An isoleucine on the face of a helix sat at the centre of the binding site, ringed by the binder's nonpolar side chains. It belonged to a phosphotransferase system enzyme IIB component from Bacillota, and the binder was a 126-residue nanobody.

Target sequence: MSIVFSRIDDRLIHGQVVTTWANMHRIEQIIILNDKVAGDKTQKNILKMSAPQGIKVQAFPVEKFGEIIKKNEITRRTMLLFTTSVDVLRAVDAGIPIDALNIGGMRFQEGRQRLSKALAVTEEEKQAFQKLLDGGLNITIQMVPNDEKVNLKEVIQ

Starting nanobody: EVQLVESGGGLVQPGGSLRLSCAASGRTSLIYFMAWYRQAPGKGRELVAGILSNGKIGYADSVKGRFTISRDNAKNTLYLQMNSLRPEDTAVYYCVAVLSPDDSGILYFSESKTYWGQGTLVTVSS

All structures and effects described here came from computation, and none was measured by experiment. Numbering is sequential along each chain and follows no antibody scheme.

At the start, all three CDR loops met target Ile46, while the nanobody's framework lay against target Lys41, Thr42 and Asn45. CDR3 also reached the target's charged loop residues Asp10, Arg11 and Arg107.

The first mutant carried T114Q, and its predicted binding improved. In CDR3, Thr114 had only grazed target Asp40 and Thr42. The longer glutamine hydrogen-bonded to Asp40 and rested on Thr42. Other contacts shifted too, including a new salt bridge from binder Asp102 to target Arg107, so the gain may not have been purely local. This mutant became the current lead.

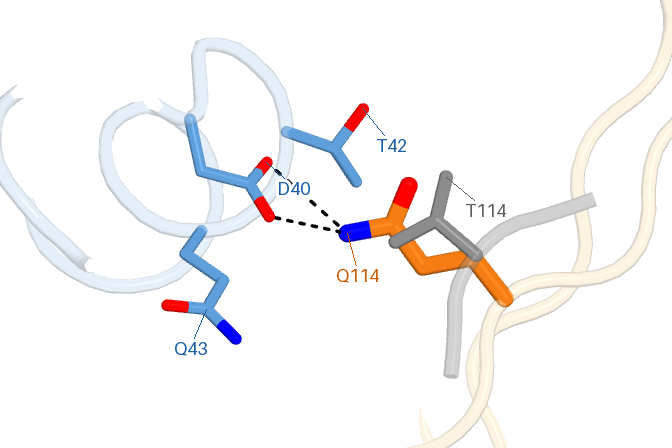
T114Q beside target Asp40, Thr42 and Gln43, with the old side chain in gray, the new one in orange and target residues in blue. Only one of the repeated predictions is pictured each time, with dashes for its possible hydrogen bonds; the text goes by what most predictions agree on, which may be fewer bonds.

Next came G50Y+L107F, which badly hurt predicted binding. Gly50 in CDR2 had brushed target Met49, and Leu107 in CDR3 had leaned on target Ile46. Two new rings may have crowded the helix, but no reliable complex emerged to show whether either did.

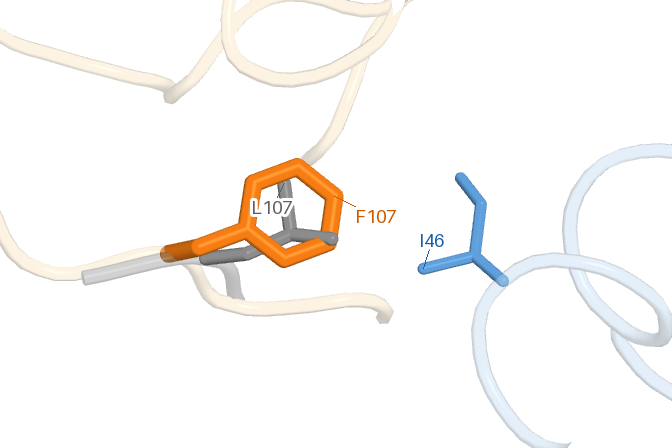
L107F next to target Ile46.

As for F33I+K56M+P101Q+F109I, the nanobody was expected to bind far worse. Phe33 in CDR1 had covered target Thr42, Ile46 and Met49, Lys56 in CDR2 had hydrogen-bonded to the target backbone, and Pro101 in CDR3 had skimmed target Arg107. Binder Phe109 had nestled among target Arg11, Leu12, Gln43, Ile46 and Leu47. Losing two rings and a hydrogen-bond donor plausibly cost too much, though this mutant could not be placed with confidence.

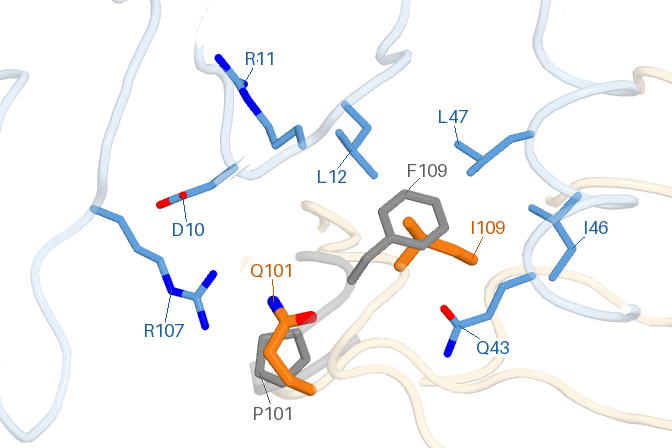
F109I and P101Q with target Arg11, Leu12, Gln43, Ile46, Leu47 and Arg107.

With F33Y+F109Y, predicted binding went up. Both tyrosines kept the contacts of the phenylalanines they replaced, as might be expected when the ring is preserved. Neither hydroxyl made a new hydrogen bond to the target, so the contacts did not explain the gain. Both mutations joined the current lead.

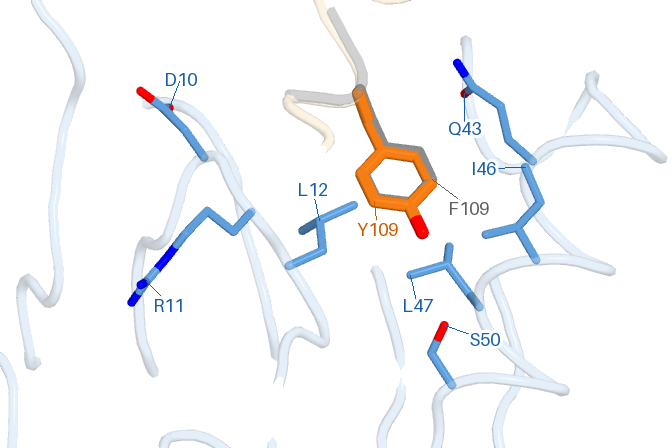
F109Y among target Asp10, Arg11, Leu12, Gln43, Ile46, Leu47 and Ser50.

The computed affinity of L107H came out behind that of the current lead. Histidine still touched target Ile46 and added a hydrogen bond to target Gln43, while binder Asp102 lost its salt bridge. A polar ring probably suited the isoleucine less well than leucine had, and a new hydrogen bond need not repay the cost of shedding water.

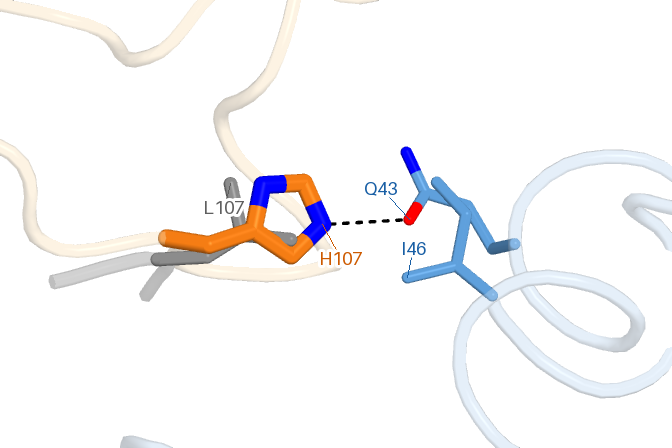
L107H with target Gln43 and Ile46.

For Y108F+Q114R, modelled binding deteriorated sharply. Without its hydroxyl, CDR3 residue 108 kept target Arg11 and Arg107 but lost Asp10, and neighbouring binder Tyr109 let go of Arg11. Arg114 turned the hydrogen bond with target Asp40 into a salt bridge, while binder Asp102 lost its own. A looser hold on the charged loops was one possible cause, but neither mutation was tested alone.

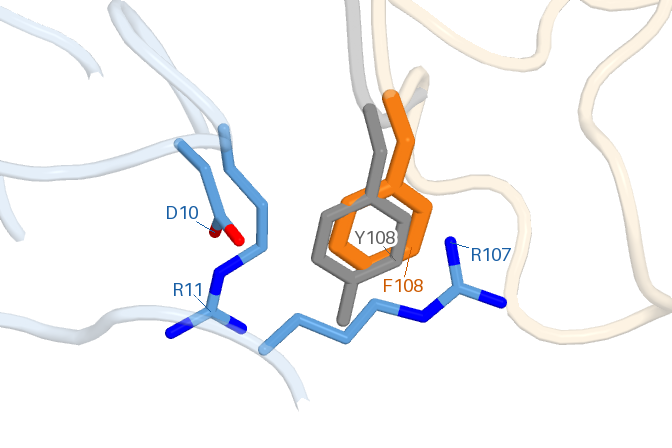
Y108F with target Asp10, Arg11 and Arg107.

The next mutant, I106L, made no real difference to predicted binding. Either isomer lay against target Arg11, suggesting that this CDR3 position did not demand an exact shape. The current lead kept isoleucine.

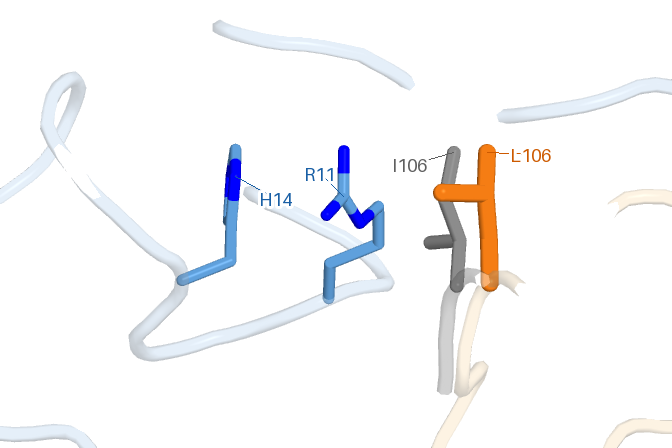
I106L near target Arg11 and His14.

As for L107I+Y109F+E111N+Q114R, the nanobody ended up binding far worse in the prediction. Ile107 still met target Ile46, but Phe109 retained only target Leu12 and Gln43. In CDR3, neutral Asn111 gave up the salt bridge that glutamate had made with target Arg107. Arg114 bonded to target Asp40 and Thr42, apparently without making up for these losses.

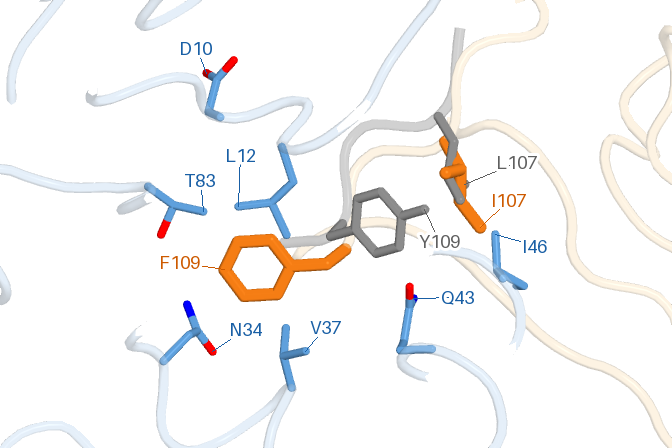
Y109F and L107I with target Asp10, Leu12, Val37, Gln43 and Ile46.

With the reversion Q114T, computed binding stayed about where it was. The hydrogen bond to target Asp40 disappeared, while binder Val96 and Trp116 replaced Tyr33 against target Thr42. That repacking may have compensated, which would make glutamine's earlier advantage dependent on its surroundings. Gln114 stayed in the current lead.

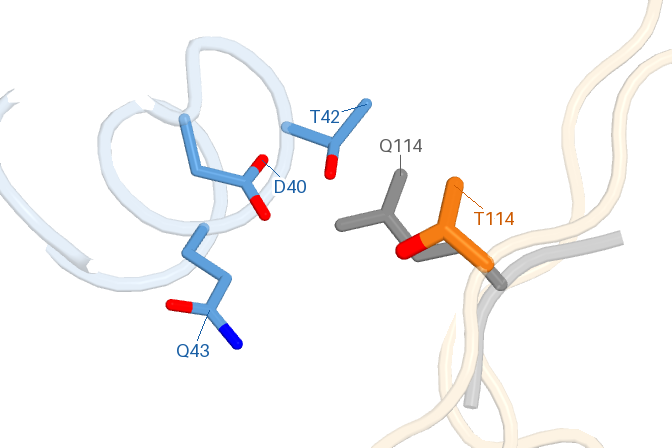
Q114T beside target Asp40, Thr42 and Gln43.

The predicted affinity of V98I+L107D fell far behind. Both original CDR3 residues had pressed on target Ile46. In a shifted pose, Ile98 scarcely reached the helix, and binder Asp107 left it to bond with target Arg107 and Gln109, coming close to the like-charged target Asp10. Lost nonpolar contact and charge repulsion probably outweighed the new bonds.

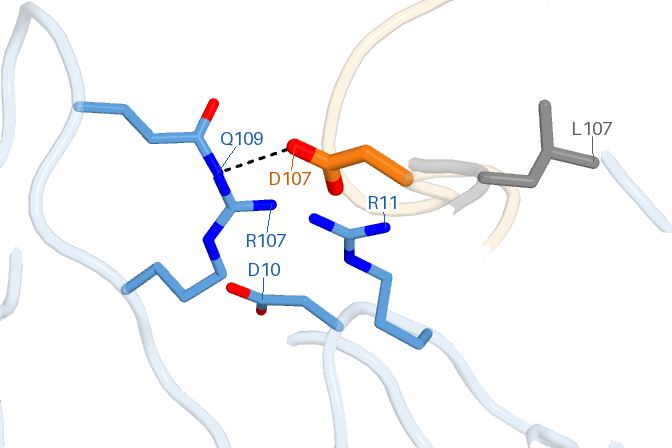
L107D with target Asp10, Arg11, Arg107 and Gln109, the earlier binder superimposed on the mutant's pose.

For L52V+P101Q+Y109N+E111Q, modelled binding deteriorated greatly. The mutations shortened the CDR2 leucine resting on target Met49, replaced a rigid proline, removed the ring at binder position 109 and neutralized the glutamate paired with target Arg107. Any could have contributed, and there was no trustworthy structure in which to tell them apart.

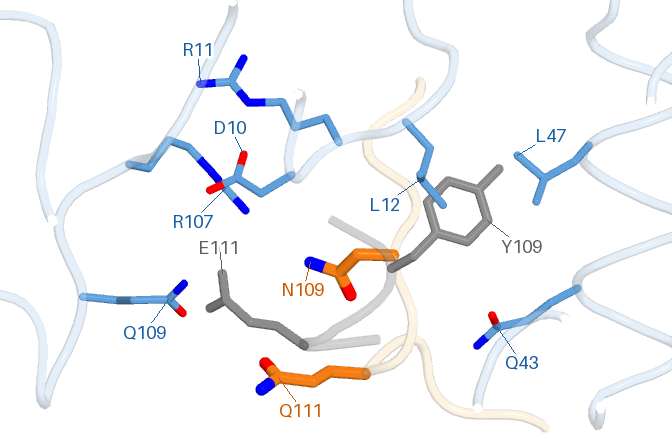
Y109N and E111Q with target Arg11, Leu12, Gln43, Leu47, Arg107 and Gln109.

Then came Y109K+Q114V, which severely hurt predicted binding. Neither new side chain held a steady contact, the nanobody shifted, and its Tyr108 slipped off target Asp10 and Arg11. Since position 114 had tolerated threonine, which resembles valine in shape, the likelier cause was a flexible, charged lysine where a ring had met two target leucines.

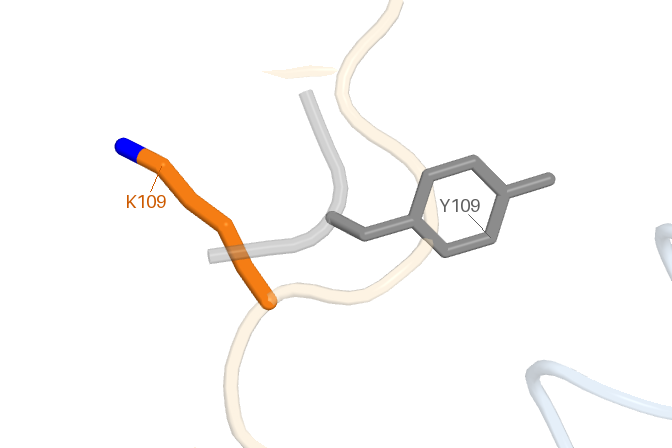
Y109K, with the earlier binder superimposed on the mutant's pose.

As for L30S+I106T+S110P+S112V, the nanobody was predicted to bind better. Position 30 in CDR1 made no lasting contact before or after, and Thr106 stayed on target Arg11. In CDR3, Ser110 had hardly met the target, whereas proline lay against target Asn34 and Lys36 and took over from binder Tyr109 the backbone hydrogen bond to target Gln43. Val112 rested on Gln43 where serine had hydrogen-bonded to it.

Nearby, binder Tyr109 exchanged target Ile46 for Val37, Glu111 paired with target Lys36, and Gln114 added a hydrogen bond to target Thr42, though the Asp102 salt bridge was lost. Proline may have stiffened the loop in a useful shape, but no mutant isolated its effect. All four mutations entered the current lead.

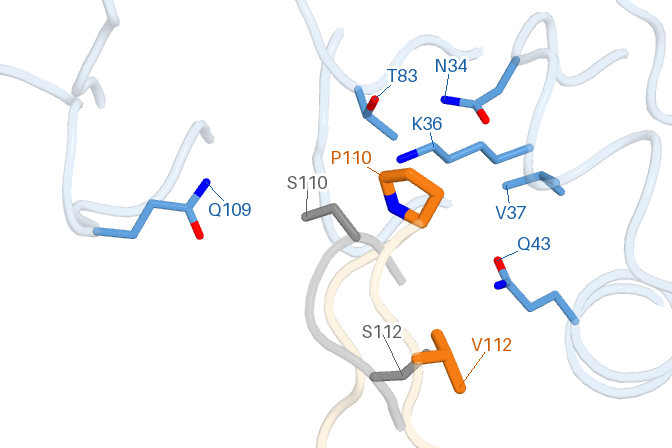
S110P and S112V with target Asn34, Lys36, Val37 and Gln43.

With T106E+Y109F, expected binding held roughly steady. Glu106 added a salt bridge to target Arg11, and Phe109 kept all of tyrosine's contacts, including a backbone hydrogen bond with target Asp10. The hydroxyl thus seemed dispensable, unless the two mutations had cancelled out. Neither was carried forward.

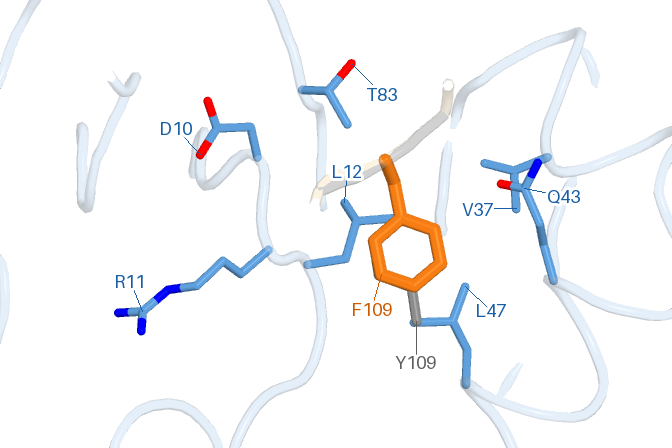
Y109F among target Asp10, Arg11, Leu12, Val37, Gln43, Leu47 and Thr83.

The computed affinity of T106E alone came out about even with the current lead, which was retained. The salt bridge to target Arg11 formed again and that of binder Asp102 returned, but water may have competed for these charges. The result also argued against cancellation in the previous mutant, suggesting that either ring served at binder position 109.

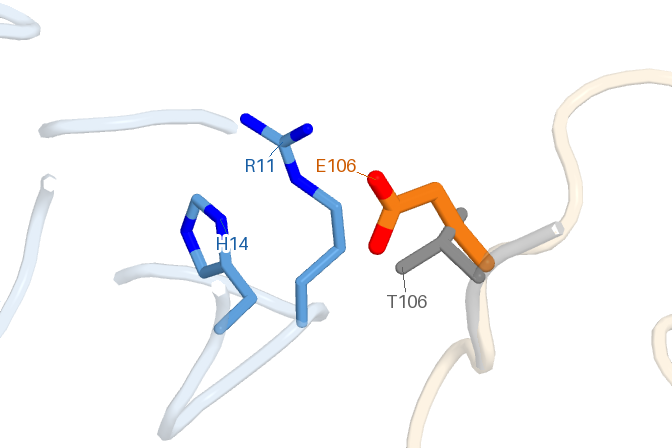
T106E near target Arg11 and His14.

The best design overall was therefore L30S+F33Y+I106T+F109Y+S110P+S112V+T114Q. It had a confidently modelled interface and was predicted to bind far better than the starting nanobody.

Final sequence: EVQLVESGGGLVQPGGSLRLSCAASGRTSSIYYMAWYRQAPGKGRELVAGILSNGKIGYADSVKGRFTISRDNAKNTLYLQMNSLRPEDTAVYYCVAVLSPDDSGTLYYPEVKQYWGQGTLVTVSS

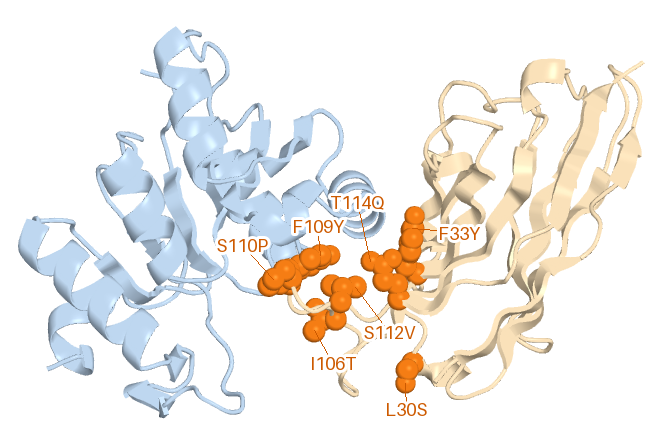
The final complex, with the target in pale blue, the nanobody in pale orange and the side chains that differ from the start as orange spheres.

Taken together, the predictions favored an aromatic ring, tyrosine or phenylalanine, at binder position 109, seated among target Arg11, Leu12, Val37, Gln43 and Leu47. They favored nonpolar cover for target Ile46 and Met49, supplied by binder Tyr33, Leu52, Val98 and Leu107 and edged by hydrogen bonds from Tyr37, Arg45 and Lys56. In the best arrangement, binder Tyr108 lay across the target's charged loops, while Pro110, Glu111 and Val112 engaged target Asn34, Lys36 and Gln43, although the evidence for these came only from combined mutations. Binder position 106 accepted nonpolar, polar and acidic side chains, and position 114 suited glutamine or, in a later background, threonine.

The predictions disfavored polar or charged replacements for binder Leu107. Nonaromatic residues at 109, neutral amides at 111, arginine at 114 and paired rings at 50 and 107 appeared only in much poorer mutants, always alongside other changes. On this target, they favored keeping the aromatic and nonpolar contacts over trading them for extra hydrogen bonds or salt bridges.